Target, a Pseudomonas protein containing a ketopantoate reductase C-terminal domain: MTQDIAGSQRHPPSNFAKTPIDEMGLPPHLLNELQVQLDKIHTDATHEMLVHDLIYAKGLLRGLEVGKVLPTSQCLNLLELIENAYVNRDAQLRHGTV

Starting nanobody, numbered sequentially along its chain: QVQLVESGGRLVQTGGSLRLSCAASGDTSRIFLTGWFRQAPGKEREFVAAIGRNLGNTYYADSVAGRFTISRDNAKNTVALQMNSLKPEDTAIYYCAAYAPLGLLPPLQYWGQGTQVTVSS

In silico complex, binder last:
């Protein structure tokens, strides 16, 4: 196994910047859950699945913000990560890799 | 309301360099991602590069990785695409795109009018 296991899983460091969610200082259980949601978005095979997983992840994040589990600035950064994952996957699905 | 205006497209020689710029105006405070798509004659529009506002994460299509660099100047509300080692297959209309949140729904997408890049042999 030659791939890096930085963070929570084997994820090739292709065109994404190396500002992974695990550098944000999140509590471990939140880090794990949010990483699971990002991984779903990165790998969704259809636009329908992608939209569903986007809405779920944003709802989770909204709950963390309303419950004051995370500060607003951190929630904005997490929202940016989730939205960017969606846009990138949507572009892949529309333009030929799947 | 967000308006995007691209500039910098022109004719260049193979192996040359070119810098595109995208100026955003209007209600830009909610934009979280800005980037570039391109469309060559007879082809579908394809993703080129994008940059996130808060984290500055960059994303590149495999076809341009290592040759193109996207950057952002938040003070000027501009995003630039530095294109090096240009090839004839980079010939296309380059479109700036920007994304803003829409509650829990997929984000709103805004497009510029495009700027022509032509790479000659």
């Amino acid at each position: 196994m030659t791939q890096d296991i930085a963070g929570s899983q084997r994820h090739p460091p292709s065109n994404f910047a190396k500002t992974p969610i695990d550098e944000m200082g999140l509590p471990p259980h939140l880090l794990n859950e949010l990483q699971v949601q990002l991984d779903k978005i990165h790998t969704d095979a259809t636009h329908e699945m992608l939209v569903h997983d986007l809405i779920y992840a944003k709802g989770l994040l909204r709950g963390l913000e309303v419950g004051k589990v995370l500060p607003t600035s951190q929630c904005l950064n997490l929202l940016e990560l989730i939205e960017n994952a969606y846009v990138n996957r949507d572009a892949q699905l529309r333009h030929g890799t799947v | 309301q967000v308006q995007l205006v691209e500039s910098g497209g022109r004719l260049v020689q193979t192996g040359g360099s070119l810098r595109l710029s995208c100026a955003a105006s209007g209600d830009t405070s909610r934009i979280f991602l800005t980037g570039w798509f391109r469309q060559a004659p007879g082809k579908e529009r394809e993703f080129v590069a994008a940059i996130g506002r808060n984290l500055g994460n960059t994303y590149y299509a495999d076809s341009v990785a290592g040759r193109f660099t996207i950057s952002r100047d938040n003070a000027k509300n501009t995003v630039a695409l530095q294109m090096n080692s240009l090839k004839p297959e980079d010939t296309a209309i380059y479109y700036c795109a920007a994304y803003a949140p829409l509650g829990l729904l997929p984000p709103l997408q805004y497009w510029g009018q495009g700027t022509q890049v032509t790479v000659s042999s």

The site is mostly helical. The nanobody's CDR1 and CDR2 lie against the target helix running from N77 to V87, which mixes acidic E80 and E83 with polar N84 and hydrophobic L81 and V87. CDR3 reaches across the target's Y86 to a second helix carrying V51, L54 and K58. All structures and binding outcomes here come from computation, and none has been measured.

The first step is Y59F/P107I. In CDR2, Y59 packs against the target's F16 and N84 and hydrogen-bonds to N84, while P107 in CDR3 rests on target Y86. Swapped into the starting design, the pair is predicted to impair binding severely. No reliable pose emerges. Phenylalanine lacks the hydroxyl for that hydrogen bond and isoleucine lacks proline's rigidity, so either could be responsible.

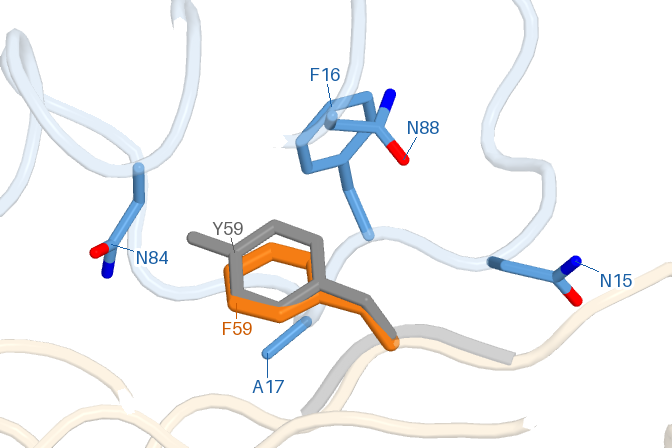
Y59F beside target F16, N84 and N88, with the old side chain gray, the new one orange and target residues blue. These views use one predicted model apiece and draw its polar contacts as dashes; a bond that most other predictions lack is treated as absent in the text.

Next is N54L/P107K. Binder N54 in CDR2 hydrogen-bonds to target E80 through both backbone and side chain, and P107 sits on Y86. In silico, this looks like a major downgrade, with no dependable placement. Leucine cannot donate a side-chain hydrogen bond to a carboxylate, and again the proline is gone.

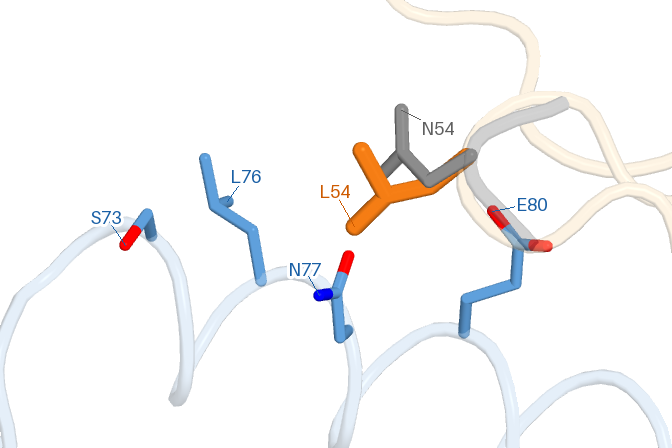
N54L near target L76, N77 and E80.

F32L/L104E replaces CDR1's F32, which lies on target E83 and V87, and CDR3's L104, which leans on target K58. With these adopted, the binder is expected to hold far more loosely. The complex is too uncertain to read. Glutamate beside lysine sounds attractive, but K58 may serve here mainly as a hydrocarbon stem to pack against. Shrinking F32 could also be the cost.

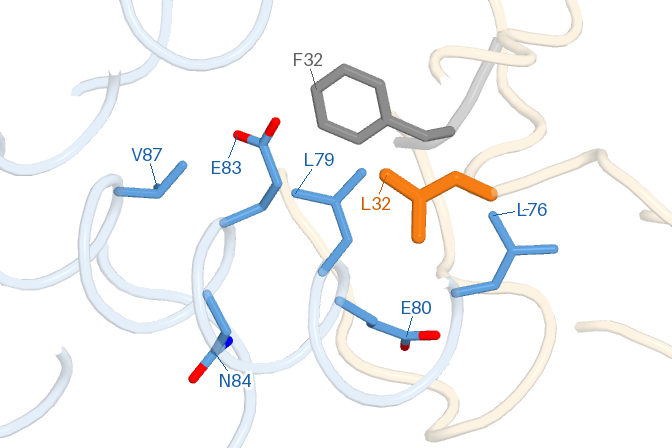
F32L with target E80, E83, N84 and V87.

L33A/R53G shortens two side chains. L33 in CDR1 touches target N84 and V87, and R53 in CDR2 makes a backbone hydrogen bond to E80. As far as predicted binding goes, this is detrimental, and the pose becomes unreliable. Alanine offers less packing surface, and glycine may loosen CDR2 while removing a positive charge near an acidic helix.

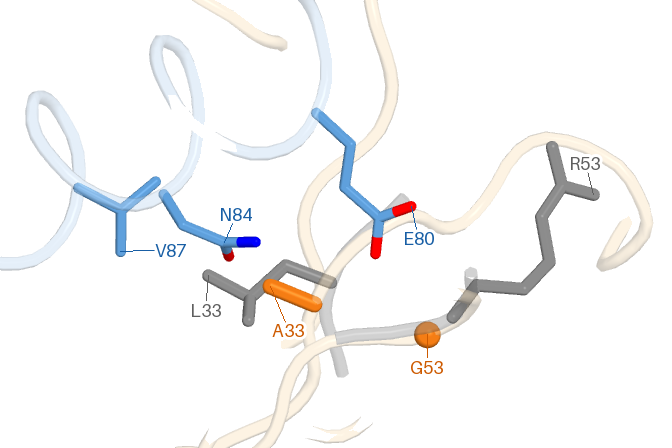
L33A/R53G facing target E80, N84 and V87.

F32Y/L33N makes both CDR1 residues that cover target V87 more polar. In the model, the change sharply impairs binding. No trustworthy pose remains. Putting a hydroxyl and an amide around a valine may be unfavorable, though the two effects cannot be separated.

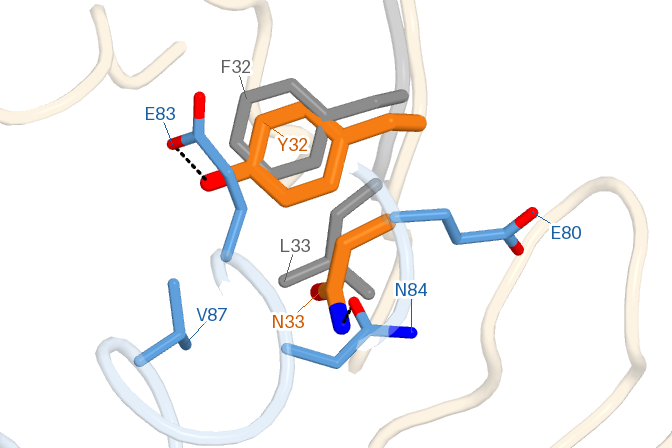
F32Y/L33N around target E83, N84 and V87.

L105I/P107Y acts on CDR3, where L105 makes a backbone hydrogen bond to target K58 and P107 meets Y86. The computed verdict is a steep downgrade, without a credible complex. A branched isoleucine or the lost proline ring could distort the loop that presents this backbone to K58.

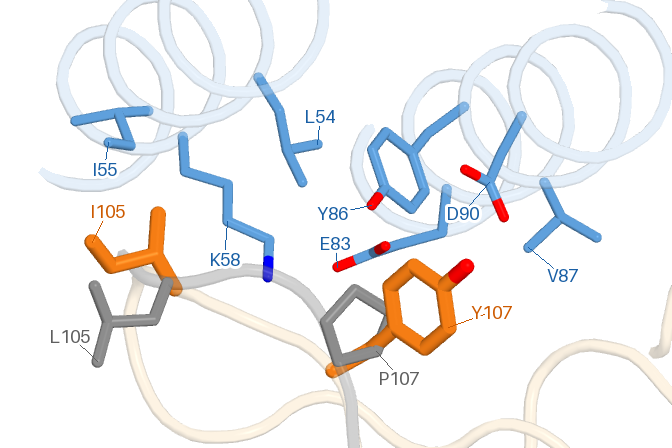
L105I/P107Y near target L54, K58 and Y86.

P106S is a single replacement at a CDR3 proline nestled among the target's V51, L54 and Y86. The variant is predicted to bind much more loosely. Its pose is unresolved, but the loss belongs to this one position. Serine is small, polar and more flexible, probably a poor substitute for a rigid ring in a hydrophobic hollow.

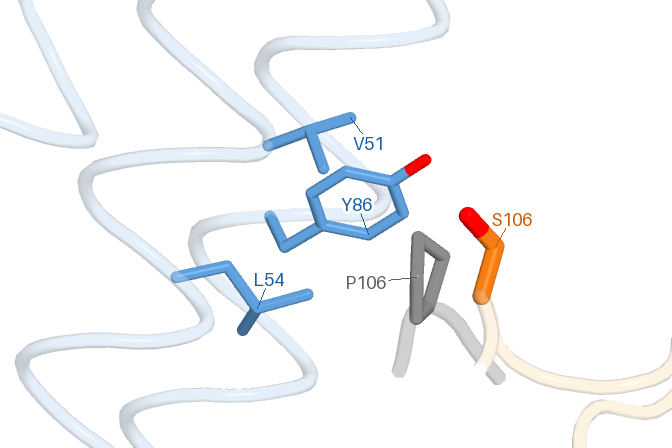
P106S among target V51, L54 and Y86.

N57D alters a CDR2 residue that only grazes target T19 and L81. For modelled binding, it is highly detrimental. The binder has no convincing position, and such faint original contacts hardly explain why. Repulsion between the new carboxylate and nearby target E80 is one possibility.

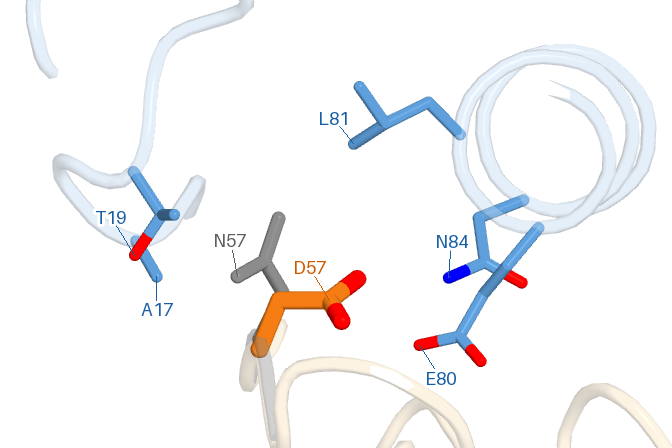
N57D near target T19, E80 and L81.

Then comes Y99F/P101K in CDR3. Y99 packs on target V87, and P101 just brushes E83. Swapped into the incumbent, this is predicted to boost binding, and both replacements carry forward. F99 stays on V87 and K101 still makes only glancing contact with E83. Elsewhere, framework F37 gains target A91, while binder R53 loses its bond to E80. The contacts explain little, though a less polar ring by the valine and a positive charge by the glutamate are both plausible contributors.

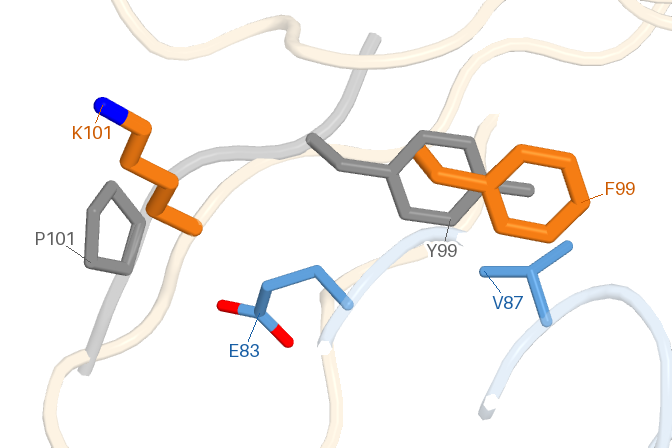
Y99F/P101K alongside target E83 and V87.

Y59R/G103W changes the tyrosine on target F16 and N84, along with the CDR3 glycine whose backbone bonds to target K58. In silico it looks like a large step down from the new incumbent, with no secure pose. Arginine gives up the aromatic ring, and tryptophan may not fit the space or backbone shape that glycine allows.

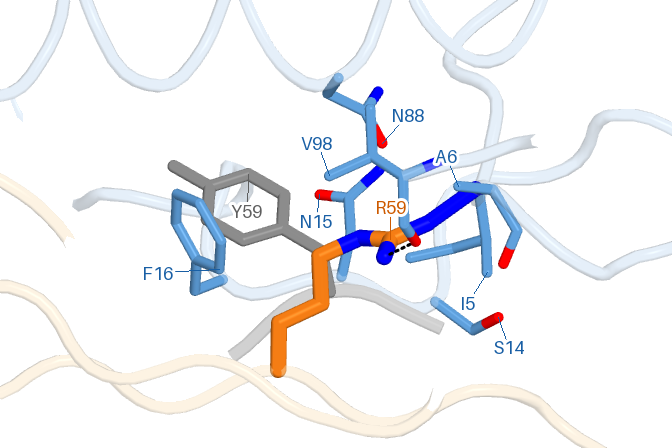
Y59R near target N15, F16 and N88.

F32L/L33R returns to CDR1, where F32 now covers target E83, N84 and V87, and L33 touches V87. Once it is adopted, expected binding is far looser. No pose can be trusted. Both variants containing F32L fare badly, which hints that the ring matters, but each has a second replacement that could be to blame.

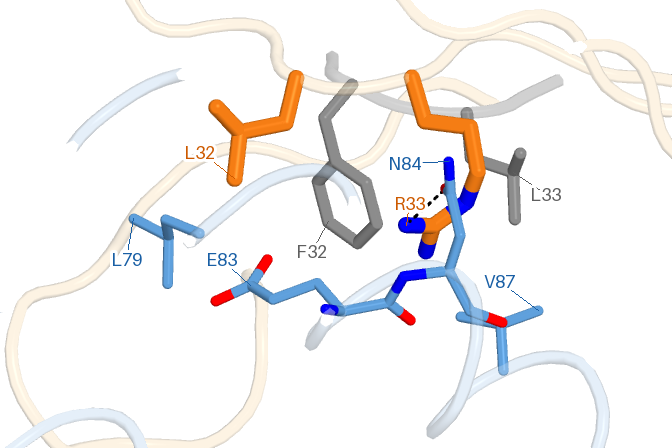
F32L/L33R against target E83, N84 and V87.

F32Y/K101Y puts tyrosines in place of that same phenylalanine and the lysine skimming target E83. The predicted effect on binding is detrimental. Y32 hydrogen-bonds to E83, Y101 packs on target L79, and the binder shifts. Its N57 and Y59 gain hydrogen bonds to E80, but N54 loses both of its own and L33 leaves V87. The new bonds apparently fail to repay the lost contacts and positive charge.

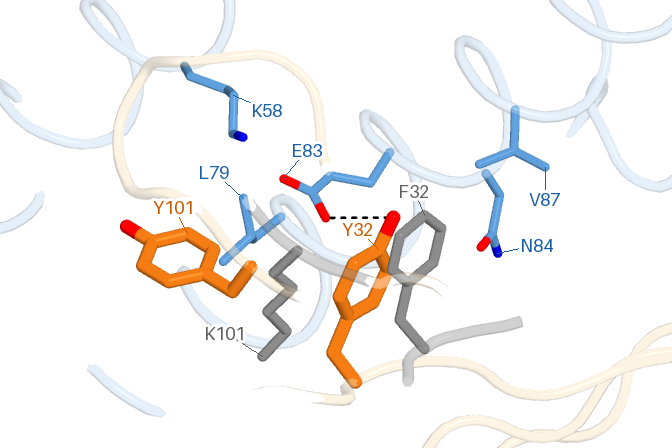
F32Y/K101Y with target L79, E83 and V87.

L105E/P107I revisits the CDR3 residues that bond to target K58 and rest on Y86. Placed in the incumbent, it badly impairs modelled binding and leaves the pose undetermined. L105 bonds through its backbone, so an acidic side chain need not help. Every P107 variant so far loses heavily, although always with a partner replacement.

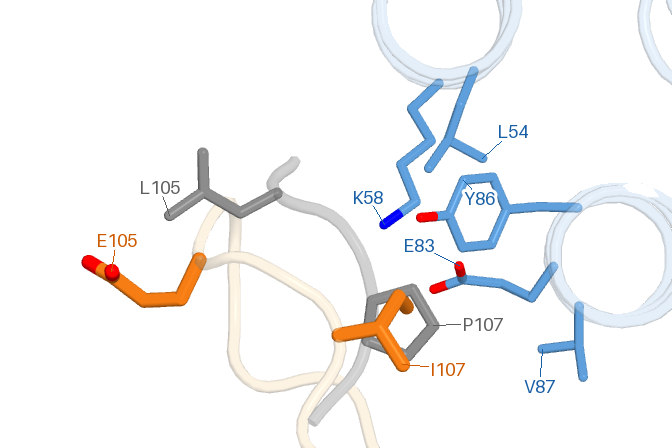
L105E/P107I near target L54, K58 and Y86.

N57D/Y59E adds two acids to CDR2. N57 now packs on target P20, and Y59 still contacts F16 and N84. Computationally this is a severe downgrade, with no reliable arrangement. N57D already does poorly alone, so little can be pinned on Y59E, but more negative charge near target E80 is unlikely to suit.

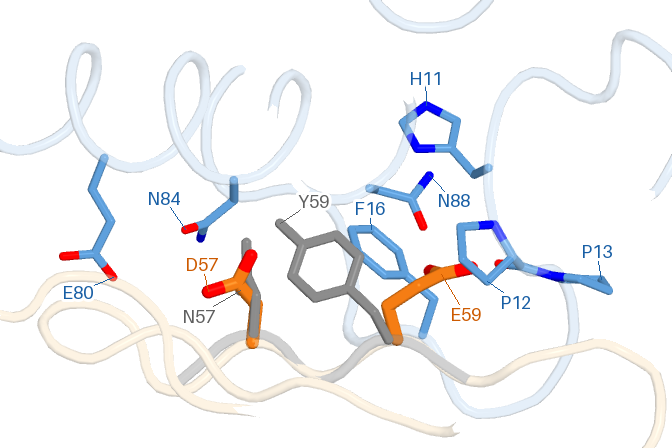
N57D/Y59E near target F16, E80 and N84.

G56K/F99I replaces a CDR2 glycine at the edge of target E80 and the CDR3 ring on V87. With both in place, the binder is predicted to attach much more weakly. It finds no settled pose. Lysine complements E80 in charge, but the turn may need glycine, or isoleucine may cover V87 less well than a ring.

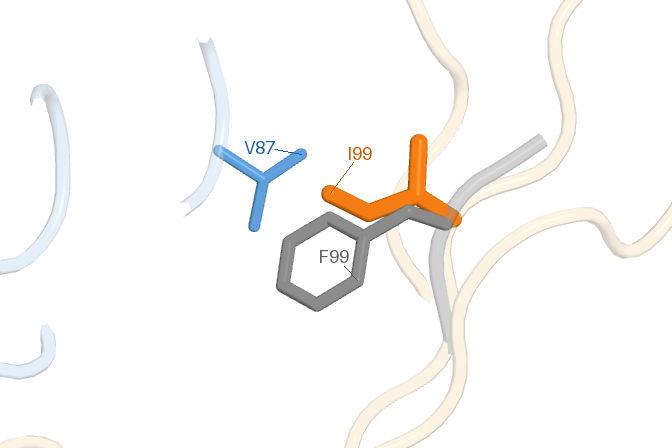
F99I beside target V87.

G52L/L104F enlarges two residues. G52 in CDR2 scarcely reaches target E80 and N84, and L104 packs on K58. For predicted binding the pair is beneficial, and it becomes the incumbent. L52 packs against E80 and N84, and F104 spreads over the target's K58, G59 and R62. The pose shifts, bringing K101 onto L79 and E83, while binder F37 leaves A91 and binder L55 stops packing on E80. Leucine seems to fill a gap and the ring to cover more helix, but neither can be credited alone.

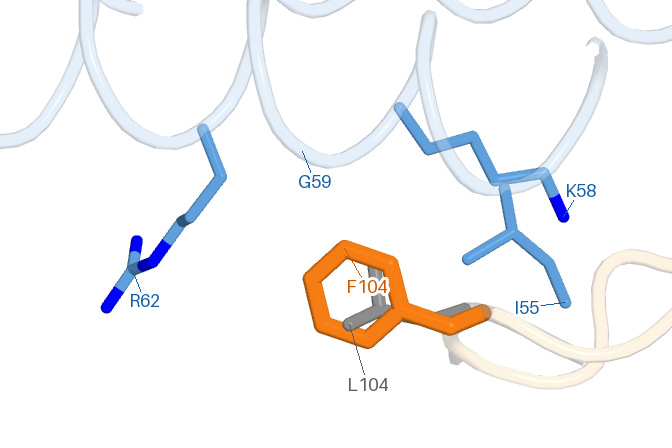
L104F by target K58, G59 and R62.

L33K replaces the CDR1 leucine touching target V87. Introduced into the incumbent, it boosts modelled binding and is kept. K33 packs along target N84 and hydrogen-bonds to N84 and N88, and another shift brings framework F47 onto target A6. Lysine probably has the reach to meet both amides. Alanine, asparagine and arginine appear here only with other replacements and in earlier backgrounds, so their losses do not show that lysine is unique.

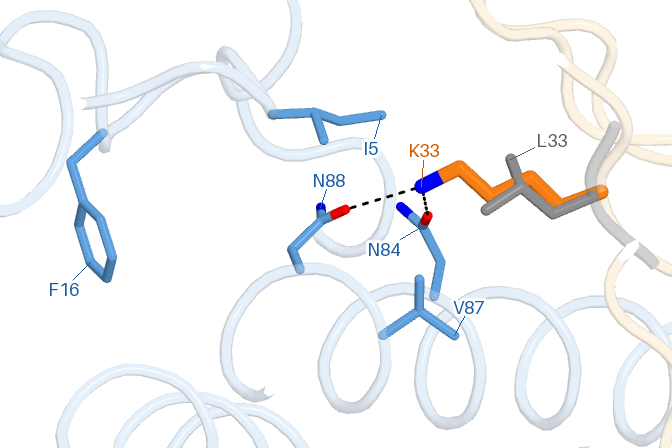
L33K among target N84, V87 and N88.

The best design overall is L33K/G52L/Y99F/P101K/L104F, which has a confidently modelled interface and is predicted to bind far better than the start: QVQLVESGGRLVQTGGSLRLSCAASGDTSRIFKTGWFRQAPGKEREFVAAILRNLGNTYYADSVAGRFTISRDNAKNTVALQMNSLKPEDTAIYYCAAFAKLGFLPPLQYWGQGTQVTVSS

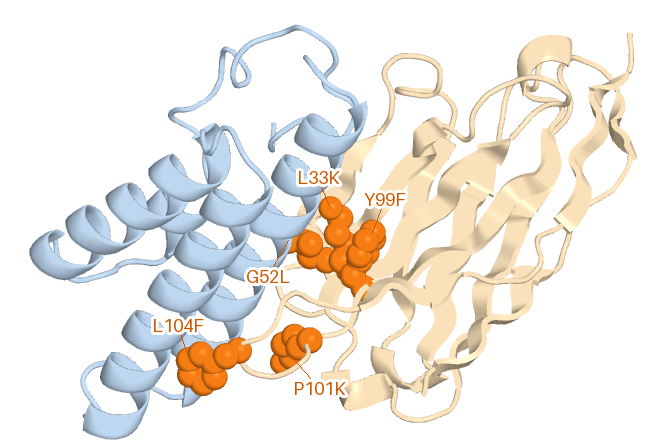
The final complex, with the target pale blue, the binder pale orange and side chains that differ from the start as orange spheres.

The predictions favor a binder that grips both helices. On one side, that means P106 among the target's V51, L54 and Y86, P107 on Y86, and the backbone of G103 and L105 bonded to K58. A broad hydrophobic side chain such as F104 suits the target's K58, G59 and R62.

On the other helix, the favored design covers target V87 with the rings of F32 and F99. It sets L52 against E80 and N84, bonds the backbone of binder N54 and L55 to E80, and lays K101 along L79 and E83. The target's N84 and N88 appear to want hydrogen-bond partners with reach, supplied by K33 for both and Y59 for N84.

The clearest things to avoid are serine at binder position 106 and aspartate at 57. Paired replacements also argue, less directly, against adding acids even beside K58, shrinking the rings at 32 and 99, or replacing Y59 or P107.